A binder to this site on phosphoribosylglycinamide formyltransferase 1 from leotiomyceta faced a mixed chemical problem: satisfying the polar backbone of a β-strand while covering the hydrophobic side chains on and around it. The binder was a nanobody. Every structure and binding outcome described here was predicted by computation rather than measured.

Target sequence: MSPPSTKAIILISGNGSNLQALIDASQTTMPHLKIIRVISNRKTAYGLTRAQGASIPTTYHNLLAGKYHSKDEKDPSVIQAAREKYDADLADLVISEQPDIIICAGWMHILATDVH

Starting nanobody sequence: DVQLVESGGGLVQPGGSLRLSCAASGRVSSIHIMGWFRQAPGKEREFVVAILRTGLTFDAVSLEGRFTISRDNAKNTVYLQINSLRPEDTAVYYCASNNNFIFPLDNPQATFQYWGQGTLVTVSS

This is the structural model for those sequences.
């Protein structure tokens, strides 16, 4: 009887060398790690290419590309509300996949921290 | 809240082994990740190993697999088995827990919410 898989969603912003290490480990030393999706906040992140090469589903989720606020917005309260909406939409996306863990591997966005 | 109490530290010879324990109490049902960190004199606190509720473990590659975490869910306790001890392993070892399931690989310490007081491991030269 195989032990159950640990389902992971990986968040990246760049090259994805840590993502590649996790992919390699999932095929060797961590066979119970299942990377179910890689999400990038940068369209050009090479880590997306690494995920696609390993046949892992990818998602691009970007604050400005998603039009959460205009590029020239300067009102701090508008920017903060947009970031909260972005974080909420990202959380909804992640939760819908029912992961056991979210791994930030070179993710360049400050996530809201909850103490639940 | 969660309270964490480490035990098992002490003086050991190089090449020896030691097993640390960390007992969790309080709101233990909310714990998703438990882990071990260490801080040598004059150094930054560094990540050693973590274990998820699923049993999956992450360890610091630089420690060459000498550190093994295990978990007894019935006792809400994690253990750190340290093998092939070296003088550079001398440090205060801290148990930590995380109630959410976010793990930042570049800075694991940032997500851990609750910390024990530490247990000293001394490896004599």

Residues were numbered sequentially along each chain, without an antibody scheme. In the starting model, CDR3 residues F101, F103 and L105 paired backbone to backbone with target I102 and C104, while binder D106 hydrogen-bonded to target N18 and G106. From CDR2, L52, T54, L56 and F58 covered a patch formed by target T6, M30, L33, D100, I101 and I103.

The first variant, F101A with I102F, left predicted binding about the same. Alanine kept the backbone bond to target I102 but gave up packing against target D100, I101 and I102. The new phenylalanine added contact with target C104, while binder D106 lost its hydrogen bonds. Gains and losses may have offset each other, and the starting design remained the parent sequence.

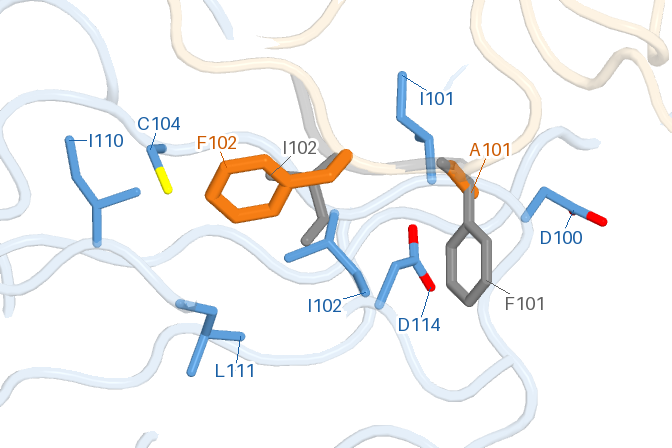
F101A and I102F are shown with old side chains in gray, new ones in orange, and target residues including D100, I101, I102 and C104 in blue. The close-ups each come from a single predicted structure, whose polar contacts are dashed; the text goes by what most predictions agree on, which may be fewer bonds.

H32Q with N100S was predicted to strengthen binding, and both mutations entered the parent sequence. Binder position 32, in CDR1, made no consistent target contact before or after. In CDR3, N100 had grazed target T113 and D114, whereas serine had no stable partner. Binder D106 also lost its bond to the target G106 backbone. The contacts did not explain the improvement.

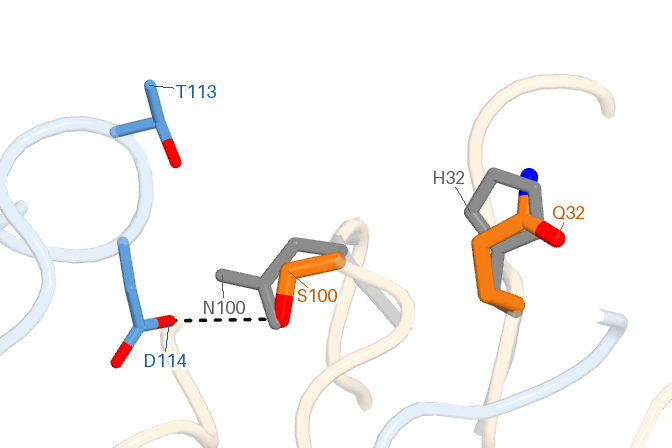
N100S and H32Q are shown with target T113 and D114.

The variant carrying L56I and F101H underperformed the new parent sequence in silico and was discarded. In CDR2, isoleucine met the same target residues as leucine: T6, M30, H32 and L33. Histidine kept the strand pairing and added a hydrogen bond to the target D100 backbone. Binder F58 shifted from target M30 to L22, and binder D106 gained contacts with target A105 and G106. These mixed changes offered no clear cause.

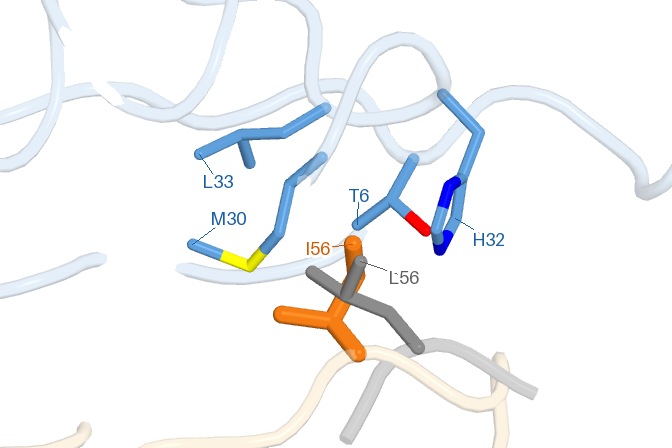
L56I is shown beside target T6, M30, H32 and L33.

With L52Y and L105R, predicted binding was far weaker, and neither mutation was kept. Binder L52 had rested on target I101, and binder L105 had sat among target N18, L22, I103 and A105. The variant could not be placed reliably, so its contacts were unknown. A long, charged arginine plausibly suited that largely nonpolar site poorly, although the bulkier tyrosine could also have contributed.

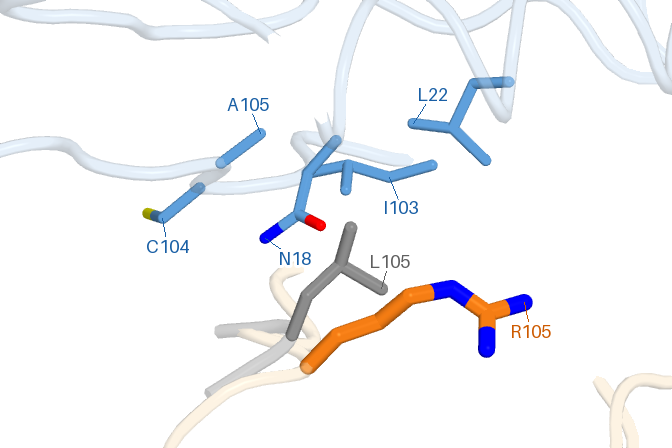
L105R is shown near target N18, L22, I103 and A105, with the variant superimposed on the earlier design's pose.

I102W with F103M was predicted to diminish binding greatly and was set aside. Binder I102 had packed against target I102, while binder F103 had covered target I101 and bonded to the strand backbone at target I102 and C104. No dependable binding geometry emerged for the variant. Tryptophan's bulk or the loss of the phenyl ring may have disrupted the center of the paired segment.

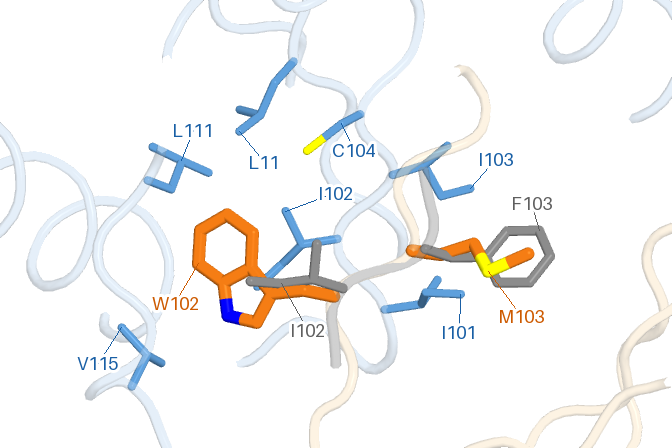
F103M and I102W are shown with target residues including I101, I102, C104 and L111.

Combining I102V with D106Y gave what was expected to be a weaker binder, so the parent sequence stood. Valine still contacted target I102, and tyrosine still hydrogen-bonded to target N18, but binder L105 lost contact with target L22. Replacing a small acid with an aromatic ring may have displaced that neighboring leucine, though neither mutation was tested alone.

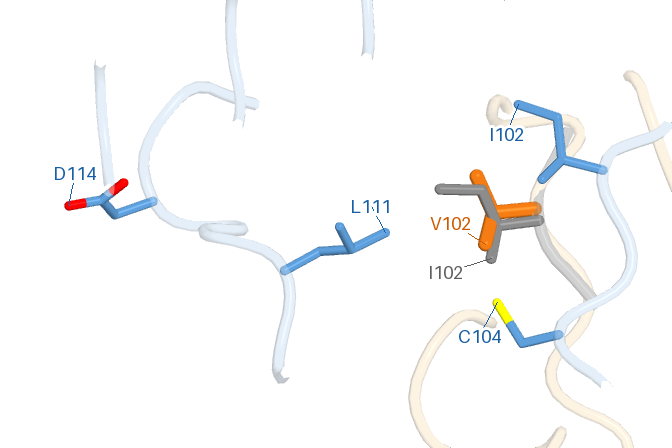
I102V is shown with target I102, C104, L111 and D114.

The variant with F101I and P104N outperformed the parent sequence in silico and replaced it. In the parent model, binder F101 had contributed only a backbone bond to target I102. Isoleucine retained this and packed against target P99, D100, I101 and I102, suggesting that its branched shape fitted the start of the strand better. Binder position 104 only brushed target C104 as either residue, while binder D106 gained packing on target A105 and a bond to the target G106 backbone. Removing proline might also have relaxed the loop, so the credit belonged to the pair.

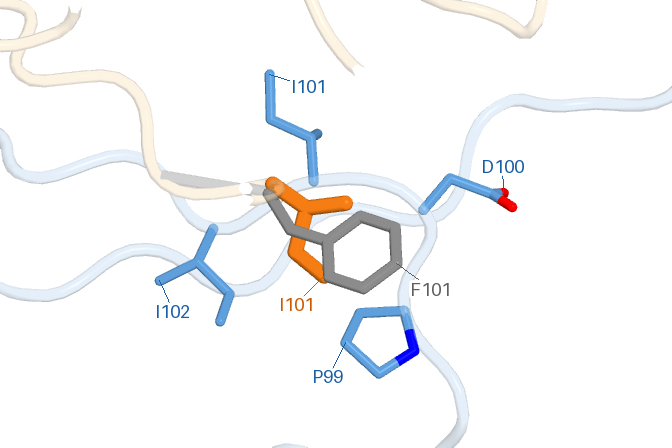
F101I is shown against target P99, D100, I101 and I102.

L52N with G55D made little difference to predicted binding and was not carried forward. Asparagine, similar in size to leucine, preserved the contact with target I101, and aspartate skimmed target H32 where glycine had made no regular contact. Binder L56 gained packing on target I101, but binder T54 and F58 lost packing on target T6 and M30, respectively. CDR2 appeared able to absorb these polar substitutions by rearranging.

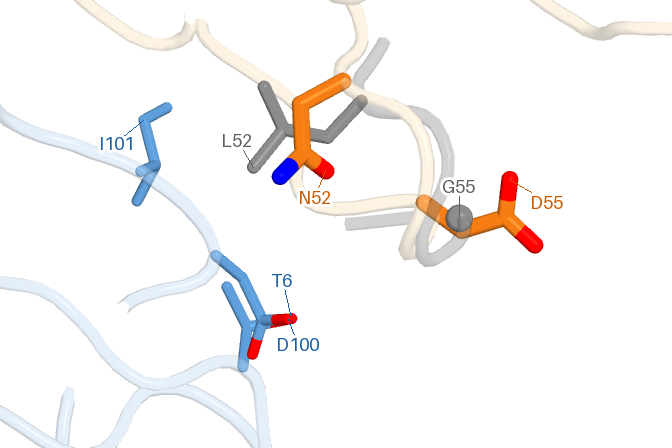
L52N and G55D are shown with target T6, D100 and I101.

When L52N was paired with L105I, the variant roughly matched the parent sequence in silico and was not adopted. Here asparagine only grazed target I101 and nearby residues, and binder T54 lost packing on target T6. Isoleucine kept the contacts of binder L105 and added target A105, while binder N104 settled against target C104. Closer CDR3 packing may have balanced a looser CDR2.

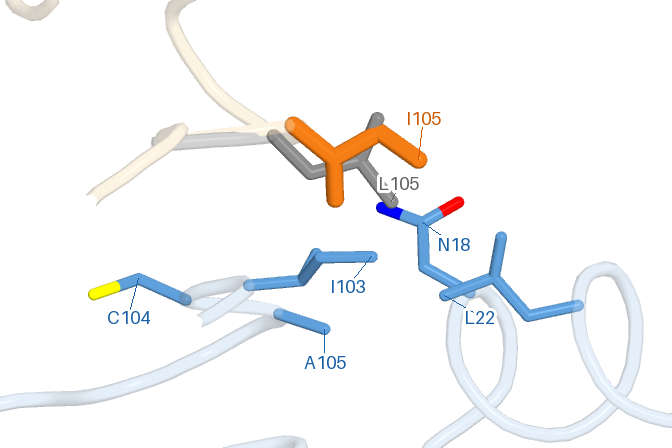
L105I is shown among target N18, L22, I103, C104 and A105.

For L56F with I101L, predicted binding was essentially unchanged, and the parent sequence was retained. Phenylalanine covered target T6, M30 and L33 as leucine had. The new leucine at binder position 101 exchanged target P99 and I101 for V115 and H116, adding a backbone bond to V115. This seemed to be an alternative arrangement of similar value.

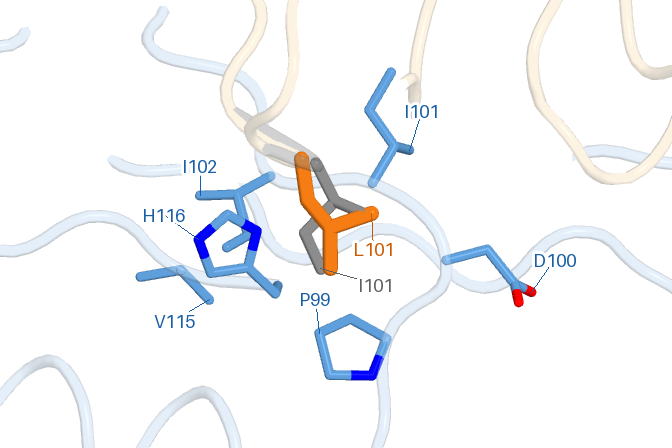
I101L is shown with target residues including P99, D100, I102, V115 and H116.

L56F with F58L performed about as well as the parent sequence in silico and did not replace it. Binder F56 kept target T6 and L33 but lost M30, while the smaller L58 kept target M30 but no longer reached target I101 or I103. Binder T54 also lost its hydrogen bond and packing with target T6. The contacts did not reveal why these losses cost so little.

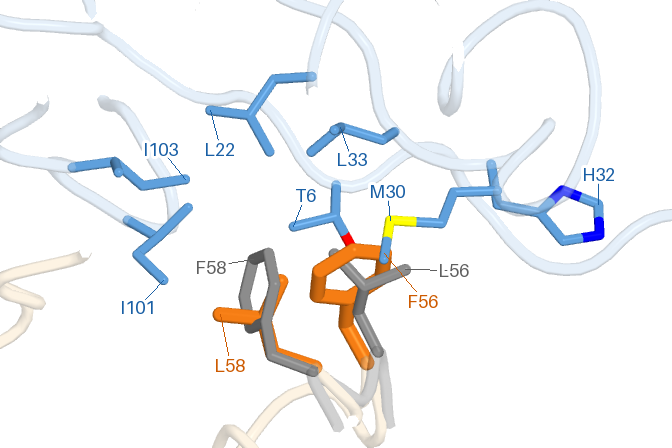
L56F and F58L are shown with target residues including T6, M30, L33, I101 and I103.

Together, L52K and F58L were predicted to weaken binding, and both were dropped. Lysine maintained packing on target I101 and added a bond to the target D100 backbone. However, binder L58 only skimmed target M30 and I101 and lost target I103, and binder T54 lost packing on target T6. Because F58L had been tolerated alongside L56F, the cost may have come from placing a charge against a hydrophobic patch that was now less well covered.

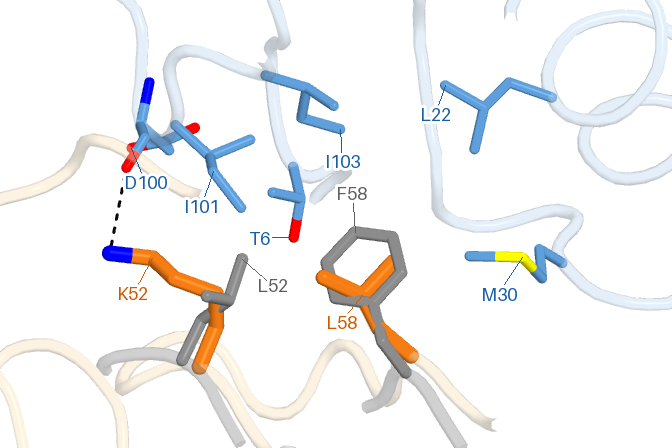
F58L and L52K are shown with target residues including M30, D100, I101 and I103.

The T54A and I101V variant underperformed in silico and was rejected. Lacking threonine's hydroxyl, alanine lost the hydrogen bond to target T6, along with close packing on target T6 and D100. Valine preserved the strand pairing but fell short of target P99. Either truncation could have mattered, although the T6 bond had earlier been lost without an evident penalty.

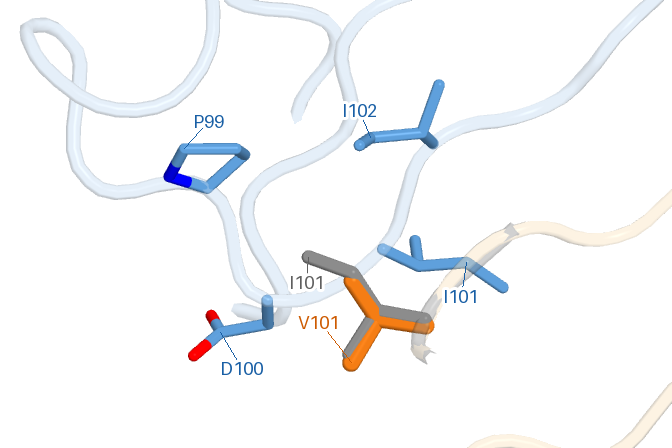
I101V is shown beside target P99, D100, I101 and I102.

F58M with I101N was expected to bind about as strongly as the parent sequence, which stayed in place. Methionine made only glancing contact with target M30 and I101, where the ring had packed. Asparagine lost packing on target P99 and I102 but kept the strand pairing and hydrogen-bonded to the target D100 backbone, a polar interaction that may have compensated.

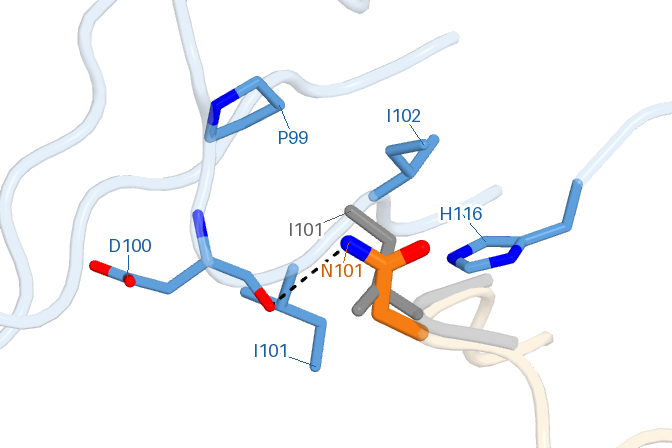
I101N is shown with target P99, D100, I101, I102 and H116.

Introducing V28T and L105I had no appreciable effect on predicted binding, and neither was retained. Binder position 28, in CDR1, lacked a steady target partner as either residue. Isoleucine again preserved the contacts of binder L105 and added target A105, consistent with a site that accepted either aliphatic isomer.

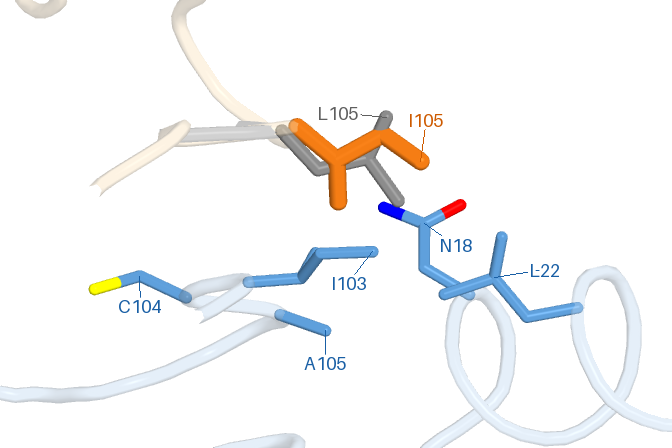
L105I is shown next to target N18, L22, I103, C104 and A105.

I101L with I102T was about level with the parent sequence in silico and was not taken up. Leucine kept the backbone bond to target I102 and added one to target V115, but its packing shifted from the target P99–I102 stretch to just D100 and H116. Threonine lightly touched target I102, C104 and L111, where isoleucine had packed on target I102. Close hydrophobic packing at binder position 102 therefore seemed dispensable in this setting.

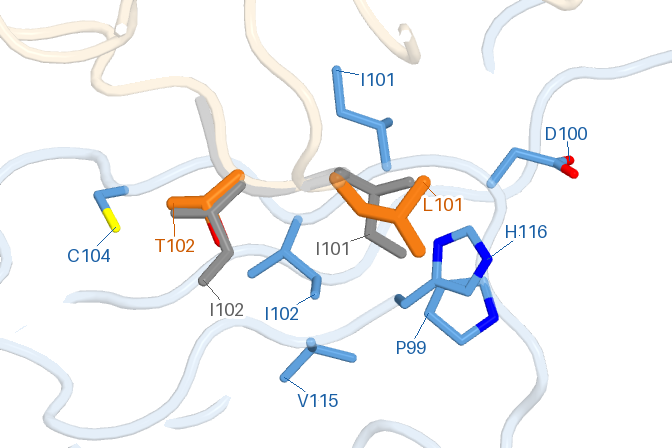
I101L and I102T are shown with target residues including D100, I102, C104, V115 and H116.

The best design overall carried H32Q, N100S, F101I and P104N. Its predicted binding was far stronger than that of the starting nanobody, and its interface was modelled with confidence.

Final nanobody sequence: DVQLVESGGGLVQPGGSLRLSCAASGRVSSIQIMGWFRQAPGKEREFVVAILRTGLTFDAVSLEGRFTISRDNAKNTVYLQINSLRPEDTAVYYCASNNSIIFNLDNPQATFQYWGQGTLVTVSS

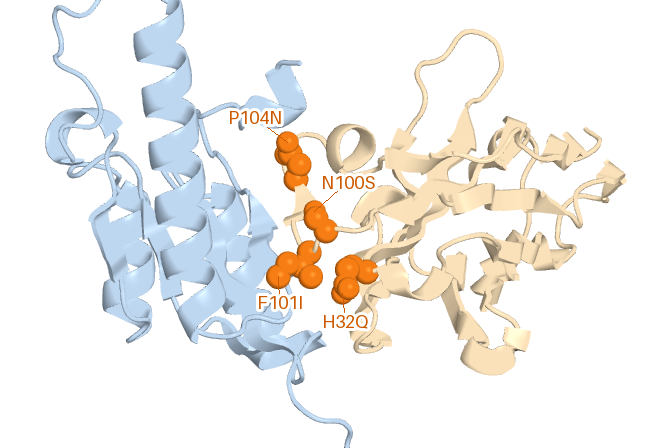
The whole final complex is shown with the target in pale blue, the binder in pale orange, and side chains that differ from the start as orange spheres.

Overall, the predictions favored a CDR3 whose backbone at positions 101, 103 and 105 paired with target I102 and C104. The preferred binder had isoleucine at 101 together with N104, although leucine and asparagine at 101 were comparable in the pairs tested. It kept F103 over target I101, leucine or isoleucine at 105 against target L22 and I103, and D106 within hydrogen-bonding reach of target N18 and G106. Binder position 102 accommodated isoleucine, phenylalanine or threonine. In CDR2, the models favored T54 beside target T6 and hydrophobic cover from L52, L56 and F58 over target M30, L33, I101 and I103, with some latitude in side chain. The changes to avoid, each tested only within a pair, were chiefly L52Y with L105R and I102W with F103M. Less severely, the predictions disfavored L56I with F101H, I102V with D106Y, L52K with F58L, and shortening binder positions 54 and 101 together.